# Fitting an antibody Fv to the phosphocarrier protein HPr

Our starting design was an antibody Fv that sat across several strands of HPr, a phosphocarrier protein from Burkholderiaceae, and reached onto the neighbouring loops and a helix.

Target sequence: MATVVYFEVGAVWSQSGAYAARDALVETARRFDSDILLIANGRRGNAKDGMAISSLQVRRGTSAQVLASGPDEEAALRALLPLLQEG

Starting design: VH: QVQLQESGPGLVKPSQTLSLTCSFSGFSLSTSDYEVGWIRQPSGKGLEWLAHILWIDYENYNPSLKSRLTISKDTSKNQVSLKITSVTAADTAVYFCARATGETGALDSWGQGTLVTVSS VL: DIQMTQSTSSLSASVGDRVTITCRASQSINDNLNWYQQKPGKAVKLLIYWSSNLQSGVPSRFSGSGSGTDYTLTISSLQQEDFATYFCQQDSNFLSTFGQGTKLEIK

Modelled complex:
């Protein structure tokens, strides 16, 4: 049902810019109608919820998955993956 | 107030398909980030996780039982169903459904369970 | 498949005792460990999530600790209502597994 993409988290997520990266991710995710879930470190977070994303505790090189399900799921993944992999 | 209630056939003959329904209230899988899972407990034994289905259309199954399990949801009815094919006496157990938040995966609300006996 | 082992199947203690229940994972589970209480005739109750976070409404005498593969549930001063079976559960890979349970009996 959901489209799943496996990736490694980019370096920005281990730097002082991580809050801005999280905020950019959430802001971007909220533009899509699809449901979007980020999975890392055995945890899951709704990509439209900044606190949920922070709870994942992602760092540079963390193996992660992003799931999207909805009418614009491929567009959502295409927009989000660069943000998740930045750095 | 969150409530979950299991319903099932009570008695099933070997080789048949066991169908279970979880009816819940106080949350929704279409407008919230919850999950519903199925857990069973044979008499005098421990808990065995069977499957779950997420608010985002995604489900996972116990690998040792995966070929026999199907989980599905009907979000308009606030129901989650589990089917187990080709049952044997080993499938005799109390079956629970339970809710988890989408963040923790912890099962924070459980139904009371329904007994299913597989017998000729 | 991640196996969860509760090495003690049954434990006896007196009211007021400190009780520790252990749970070991076959591989590291990144603190994705939950504790549950089961009593006959009652719904299963979540006590602790993510190794050490106390669930709302659970008495503060319950606490969780551990990391990696080794986790503990502690009841700091055992009460008569704590007679129950306790299960650990990992959910680090979306393929949950439970420990076999520890039955706590009050002397």
């Amino acid at each position: 049902m959901a489209t799943v993409v496996y990736f490694e988290v980019g370096a920005v997520w281990s730097q002082s810019g991580a809050y801005a990266a999280r905020d950019a991710l959430v802001e971007t995710a909220r533009r899509f109608d699809s449901d979007i879930l980020l999975i890392a470190n055995g945890r899951r977070g709704n990509a439209k919820d900044g606190m949920a994303i922070s709870s994942l505790q992602v760092r540079r090189g963390t193996s992660a998955q992003v799931l999207a399900s909805g009418p614009d799921e491929e567009a959502a993944l295409r927009a989000l993956l660069p943000l998740l992999q930045e750095g | 107030q969150v409530q979950l209630q299991e319903s099932g056939p009570g008695l099933v003959k070997p080789s048949q398909t066991l169908s279970l329904t979880c009816s819940f209230s106080g949350f929704s899988l279409s407008t919230s980030d919850y999950e519903v899972g199925w857990i069973r407990q044979p008499s005098g034994k421990g808990l065995e996780w069977l499957a779950h289905i997420l608010w985002i259309d995604y489900e996972n199954y116990n690998p040792s039982l995966k070929s026999r399990l199907t989980i599905s949801k009907d979000t308009s009815k606030n129901q989650v169903s589990l089917k187990i094919t080709s049952v044997t006496a080993a499938d005799t157990a109390v079956y629970f459904c339970a809710r988890a938040t989408g963040e923790t995966g912890a099962l924070d609300s459980w139904g009371q369970g329904t007994l299913v006996t597989v017998s000729s | 498949d991640i196996q969860m082992t509760q090495s003690t199947s049954s434990l006896s203690a007196s009211v007021g005792d400190r009780v520790t229940i252990t749970c070991r994972a076959s591989q590291s589970i990144n603190d994705n460990l939950n504790w549950y209480q089961q009593k006959p005739g009652k719904a299963v109750k979540l006590l602790i999530y993510w190794s050490s976070n106390l669930q709302s409404g659970v008495p503060s005498r319950f606490s969780g600790s551990g990391s990696g593969t080794d986790y503990t549930l502690t009841i700091s001063s055992l009460q008569q209502e704590d007679f129950a079976t306790y299960f650990c559960q990992q959910d680090s890979n979306f393929l949950s597994t439970f420990g076999q349970g520890t039955k706590l009996e009050i002397k």

Every structure and binding outcome here was computed rather than measured. Numbering runs sequentially along each chain, without an antibody scheme.

Target Arg44 lay between the two antibody chains, forming salt bridges with VH Glu35 and VL Asp91 while VL Phe94 rested against it. VH Trp55, Ile56 and Tyr58 covered the strand surface around target Leu37 and Leu67. VL Asn32 and Trp50 met target Asn41 to Arg43, and VH Glu103 reached target Ala52 on the helix.

## 1. VL aspartate 91 to tyrosine

With VL aspartate 91 changed to tyrosine, affinity was predicted to fall sharply. The aspartate, in CDR-L3, had paired with target Arg44, whereas this candidate could not be placed reliably on the target. Lost charge and added bulk were plausible causes. The start remained our working design.

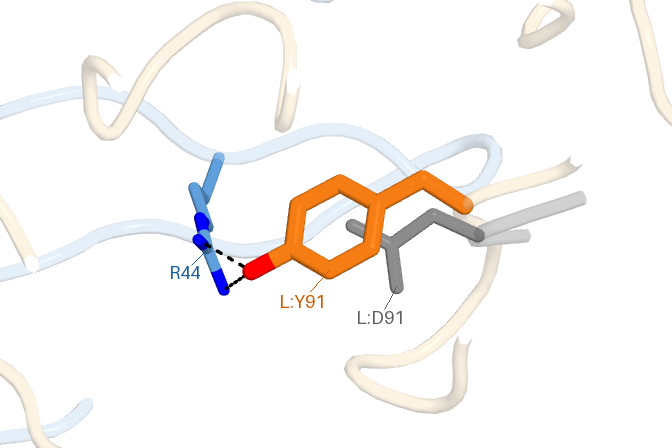
VL aspartate 91 to tyrosine beside target Arg44, with the old side chain gray, the new one orange and the target blue. In every panel, a dashed line is a polar contact in that particular model; the text goes by what most predictions agree on, which may be fewer bonds.

## 2. VH glutamate 103 to asparagine

Changing VH glutamate 103 to asparagine seemed to help predicted binding. This CDR-H3 glutamate had held its negative charge near target Asp49. Asparagine kept the contact with target Ala52 and added a hydrogen bond to Ser55, so the neutral amide probably traded a repulsion for an attraction. This candidate became the working design.

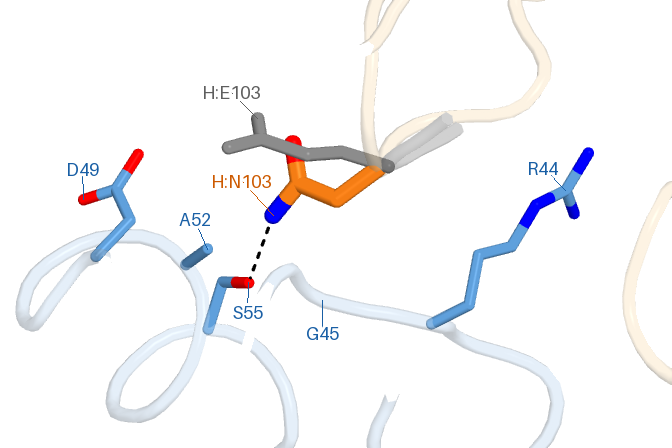
VH glutamate 103 to asparagine, with target Asp49, Ala52 and Ser55.

## 3. VH isoleucine 56 to arginine

For VH isoleucine 56 to arginine, the computed change in binding was a large decrease. From CDR-H2, isoleucine had nestled against target Asp35, Leu37, Leu67 and Ser69. No dependable arrangement emerged with arginine, whose long, charged side chain presumably suited that leucine patch poorly. We kept isoleucine.

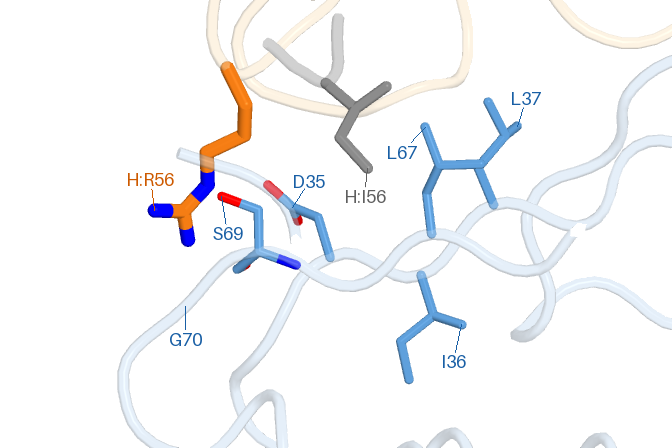
VH isoleucine 56 to arginine, laid onto the earlier design's pose near target Asp35, Leu37, Leu67 and Ser69.

## 4. VH glutamate 35 to tyrosine

When VH glutamate 35 became tyrosine, the modelled grip loosened greatly. The salt bridge from CDR-H1 to target Arg44 gave way to a hydrogen bond. Elsewhere, VH Trp55 lost target Asn46 and VH Asn103 lost its bond to target Ser55. A bulky neutral ring apparently could not stand in for the acid, and glutamate stayed.

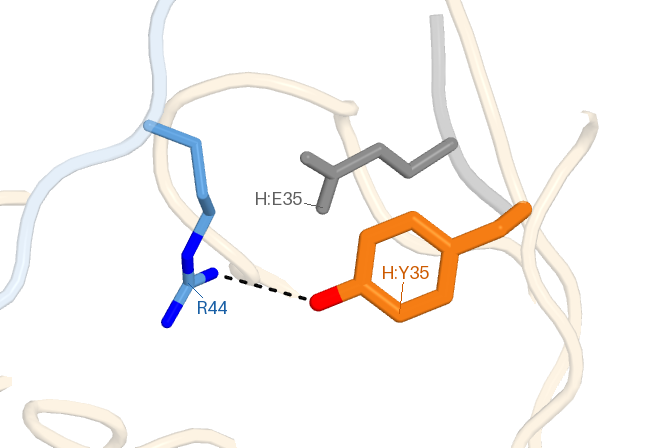
VH glutamate 35 to tyrosine, beside target Arg44.

## 5. VL asparagine 30 to threonine

With VL asparagine 30 changed to threonine, the binder was predicted to match the working design. This CDR-L1 asparagine had only grazed target Asn41 and Arg43, while threonine leaned on Asn41 and hydrogen-bonded to its backbone. However, VL Asn32 switched its bond from target Asn41 to Gly42, and VH Asn103 lost its bond to target Ser55. Gains and losses may have cancelled, and the substitution was left behind.

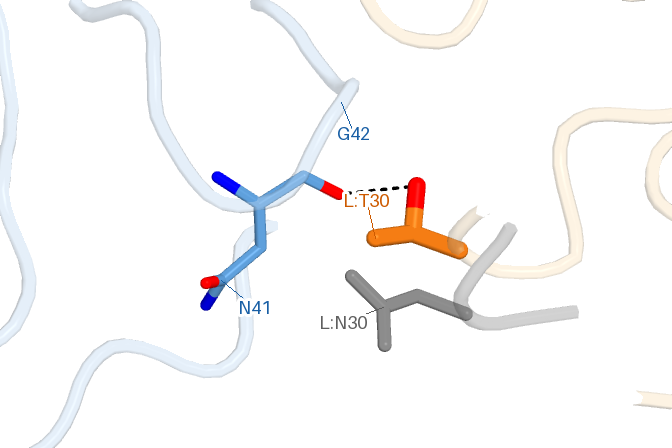
VL asparagine 30 to threonine, with target Asn41 and Gly42.

## 6. VL phenylalanine 94 to methionine

On changing VL phenylalanine 94 to methionine, affinity was expected to increase. Both side chains lay against target Ile39 and Arg44, but the flexible methionine may have let CDR-L3 settle more comfortably. Across the interface, VH Ile56 gained contact with target Ala68, and VH Asp57 with target Met1. Methionine joined VH Asn103 in the working design.

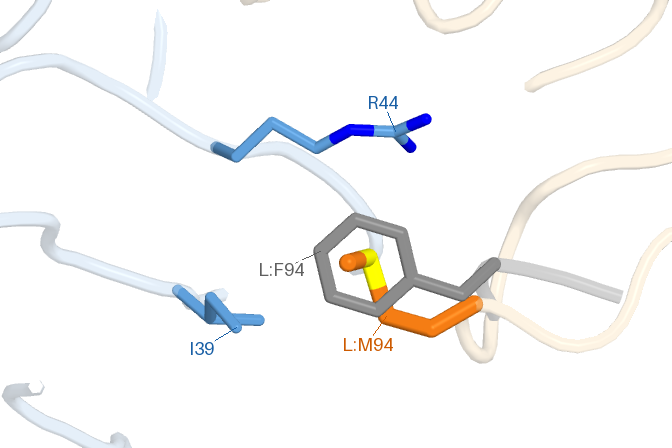
VL phenylalanine 94 to methionine, with target Ile39 and Arg44.

## 7. VH 58, 102 and 104 with VL 95

Together, VH tyrosine 58 to valine, glycine 102 to glutamate and threonine 104 to serine, plus VL leucine 95 to proline, seemed to hurt predicted binding badly. VH Tyr58 had covered target Leu67 and VH Gly102 had brushed target Arg44, while the other two had no consistent partner. The candidate gave no trustworthy complex, so no single substitution could take the blame. The set was dropped.

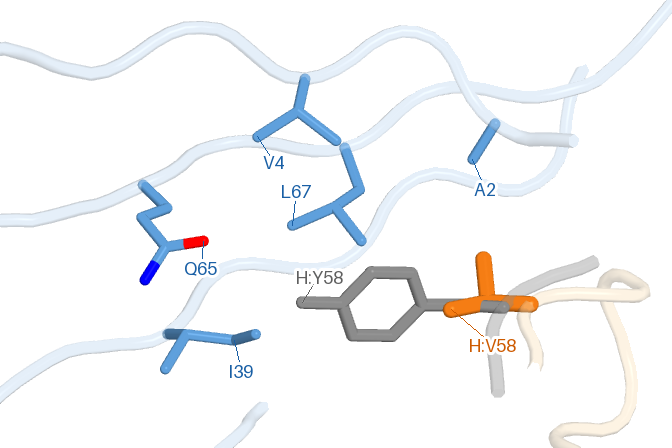
VH tyrosine 58 to valine, laid onto the earlier design's pose near target Ile39, Gln65 and Leu67.

## 8. VH threonine 104 to serine

For VH threonine 104 to serine alone, the computed change in binding was essentially none. Threonine had made no lasting contact from CDR-H3, and serine merely skimmed target Arg44. The missing methyl group seemed unimportant, which suggested that the previous loss involved the other substitutions. The working design kept threonine.

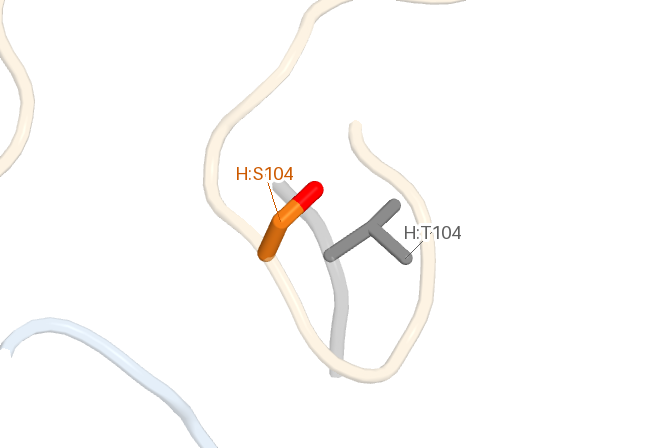
VH threonine 104 to serine, with no target residue close enough to be drawn.

## 9. VH 57, 58 and 103 with VL 94

With VH aspartate 57 to glycine, tyrosine 58 to valine and asparagine 103 to glutamate, plus VL methionine 94 to phenylalanine, the modelled grip slackened severely. VH Asp57 had touched target Met1 and hydrogen-bonded to Ala2 and Ser69; glycine held none of these. VH Val58 scarcely reached target Leu67, VH Trp55 lost target Leu37, and VH Glu103 again faced target Asp49. VL Phe94 kept methionine's partners.

This candidate undid both earlier gains while thinning the CDR-H2 contacts, so the damage was probably shared. It was not carried forward.

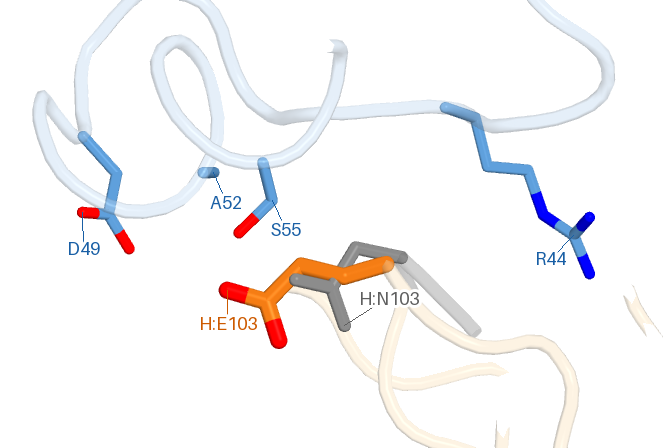
VH asparagine 103 to glutamate, with target Arg44, Asp49, Ala52 and Ser55.

## 10. VH 56, 101, 104 and 108

With VH isoleucine 56 to valine, threonine 101 to leucine, threonine 104 to serine and aspartate 108 to alanine in place, the binder was predicted to outbind the working design. The smaller valine touched less of the target but retained Asp35, Leu37 and Leu67. In CDR-H3, VH Leu101 and Ala108, like their predecessors, had no stable target contact, and VH Ser104 only grazed target Arg44.

Meanwhile, VH Asp33 gained a hydrogen bond to target Asn46 and no longer sat near the like charge of target Asp49. That indirect adjustment may have helped, though no single substitution could be credited. All four entered the working design.

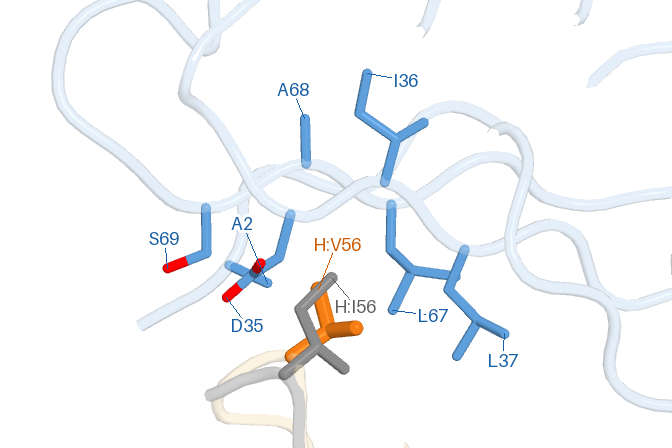
VH isoleucine 56 to valine, with target Asp35, Leu37, Leu67 and their neighbours.

## 11. VH aspartate 57 to leucine

On changing VH aspartate 57 to leucine, affinity was expected to stay put. Leucine replaced the hydrogen bond to target Ser69 with packing, while preserving the contact with Met1 and the backbone-to-backbone bond with Ala2. This CDR-H2 position perhaps depended more on its main chain than on its charge. Aspartate was retained.

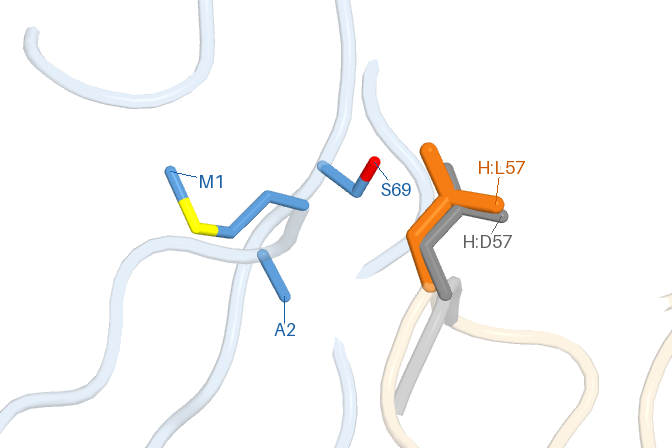
VH aspartate 57 to leucine, with target Met1, Ala2 and Ser69.

## 12. VL aspartate 91 to histidine

Changing VL aspartate 91 to histidine seemed to hurt predicted binding. In the working design, aspartate now made only glancing contact with target Gly42 and Arg44, whereas histidine hydrogen-bonded to Arg44 and the Gly42 backbone. The contacts alone did not explain the loss. A negative charge near the arginine may have mattered more than those bonds, and aspartate stayed.

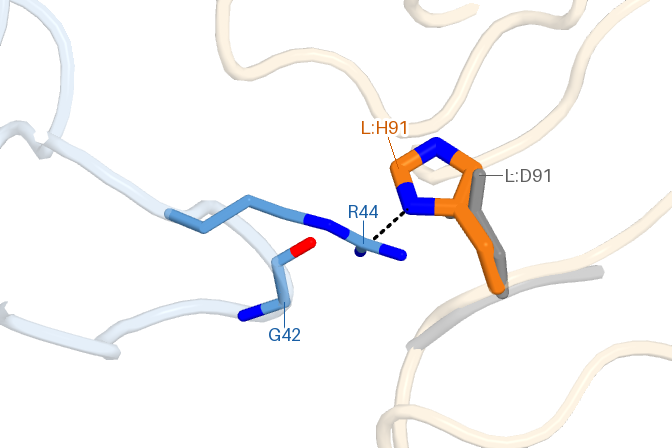
VL aspartate 91 to histidine, with target Gly42 and Arg44.

## 13. VL aspartate 91 to glutamine

For VL aspartate 91 to glutamine, the computed change in binding was a decrease. Both residues lightly brushed target Gly42 and Arg44. Tyrosine, histidine and glutamine had all removed the negative charge and enlarged the side chain, so either change could have contributed. We kept the small acid.

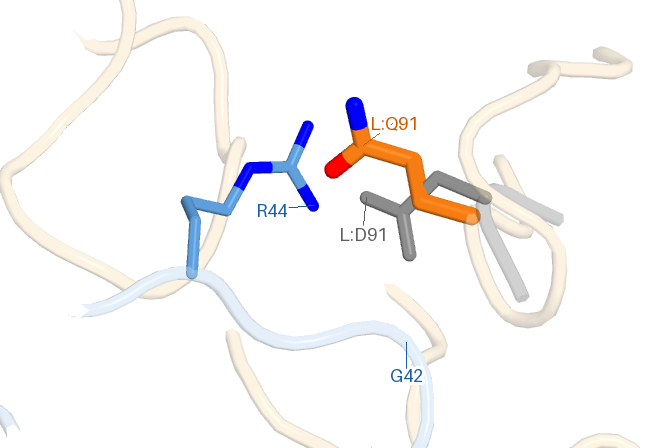
VL aspartate 91 to glutamine, with target Gly42 and Arg44.

## 14. VH glycine 102 to tryptophan

When VH glycine 102 became tryptophan, the modelled grip loosened. Glycine had hardly touched target Arg44, and tryptophan found a contact on target Ala52. Next door, however, VH Asn103 lost hydrogen bonds to target Ser55 and the Arg44 backbone. VH Tyr58 also lost target Ile39, and VH Asp33 again approached target Asp49. The large ring probably disturbed the fit of CDR-H3, and glycine remained.

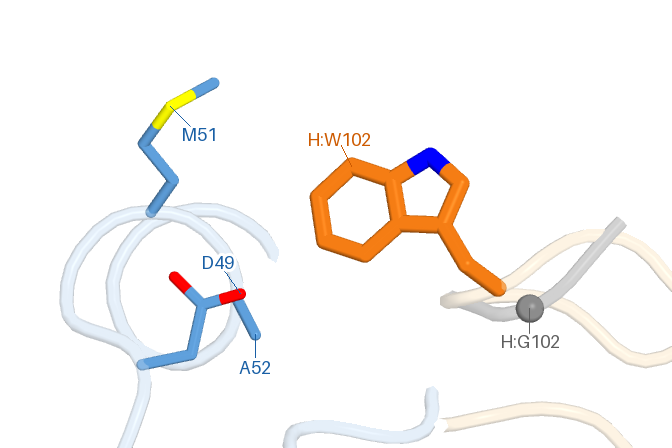
VH glycine 102 to tryptophan, with target Asp49, Met51 and Ala52.

## 15. VH 57, 103 and 104 with VL 94

With VH aspartate 57 to asparagine, asparagine 103 to tyrosine and serine 104 to tyrosine, plus VL methionine 94 to tryptophan, the binder was predicted to fall far short of the working design. VH Asn57 kept only faint contact with target Ala2 and Ser69. VH Tyr103 lay against target Ala52 and Ser55 but lacked asparagine's hydrogen bonds, and VH Tyr104 found no steady partner.

VL Trp94 additionally reached target Leu37, while VH Tyr58 lost target Ile39. Taken together, the extra aromatic surface apparently could not repay the lost polar contacts, and the candidate was set aside.

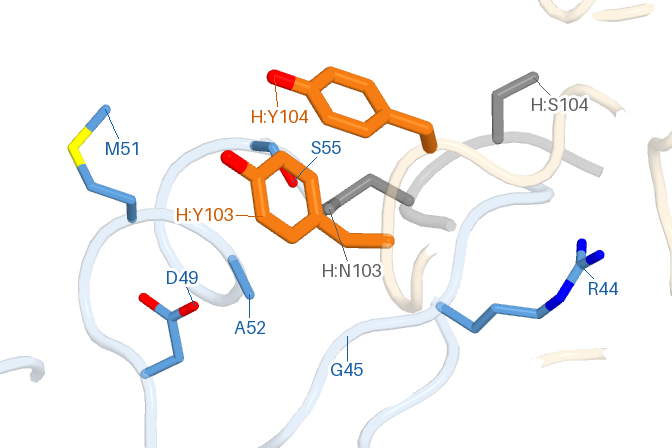
VH asparagine 103 to tyrosine and serine 104 to tyrosine, with target Arg44, Asp49, Ala52 and Ser55.

## 16. VH histidine 52 to alanine

With VH histidine 52 changed to alanine, affinity was predicted to drop. This CDR-H2 histidine had only just reached target Arg44, and alanine made no regular contact. Further away, VH Asp57 lost target Met1, VH Tyr58 lost target Ile39, and VH Asn103 lost a bond to the target Arg44 backbone. Histidine may therefore have supported the surrounding loops, and it was kept.

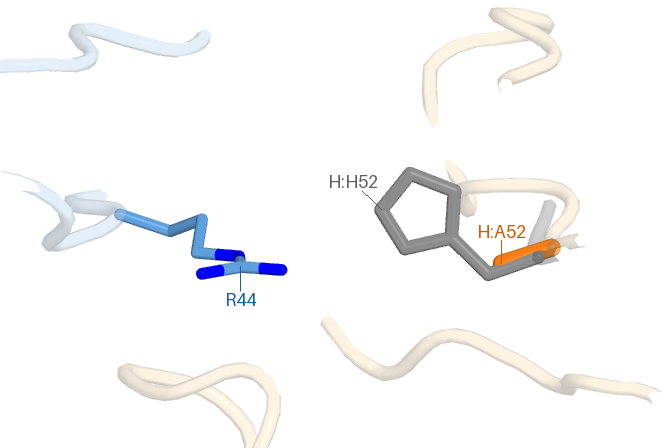
VH histidine 52 to alanine, beside target Arg44.

## The resulting design and what the predictions favored

Candidate 10 ranked best overall, with predicted binding far better than the start and a confidently modelled interface. It carried VH Val56, Leu101, Asn103, Ser104 and Ala108, together with VL Met94.

Final design: VH: QVQLQESGPGLVKPSQTLSLTCSFSGFSLSTSDYEVGWIRQPSGKGLEWLAHILWVDYENYNPSLKSRLTISKDTSKNQVSLKITSVTAADTAVYFCARALGNSGALASWGQGTLVTVSS VL: DIQMTQSTSSLSASVGDRVTITCRASQSINDNLNWYQQKPGKAVKLLIYWSSNLQSGVPSRFSGSGSGTDYTLTISSLQQEDFATYFCQQDSNMLSTFGQGTKLEIK

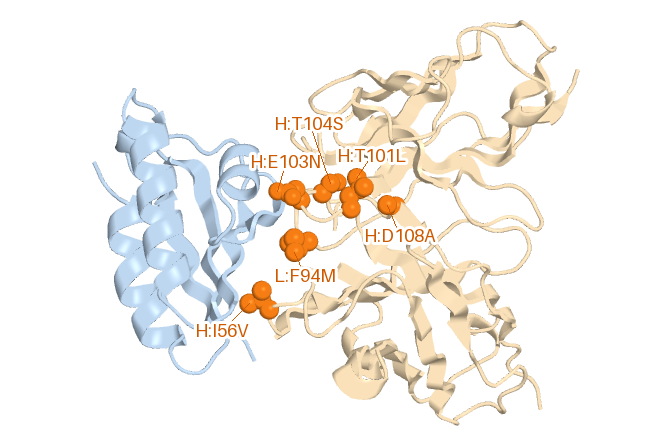
The whole final complex, with the target pale blue, the binder pale orange and the side chains that differ from the start as orange spheres.

So what did this target want from a binder? Around target Arg44, the predictions favored acids: glutamate at VH 35 for the salt bridge, and aspartate at VL 91 even when its direct contact was slight. They preferred flexible methionine to phenylalanine at VL 94, against target Ile39 and Arg44. Over target Leu37 and Leu67, they favored a compact hydrophobic residue at VH 56, flanked in the best design by VH Trp55 and Tyr58. VH 57 accepted aspartate or leucine, both of which kept the backbone bond to target Ala2.

Toward the target helix, the predictions favored a neutral hydrogen-bonding asparagine at VH 103, with glycine beside it at VH 102. They argued against negative charge close to target Asp49, arginine on the leucine patch, a bulky ring at VH 102, and trimming VH His52 to alanine. New contacts did not reliably improve predicted binding when they came at the cost of existing charge pairs or hydrogen bonds.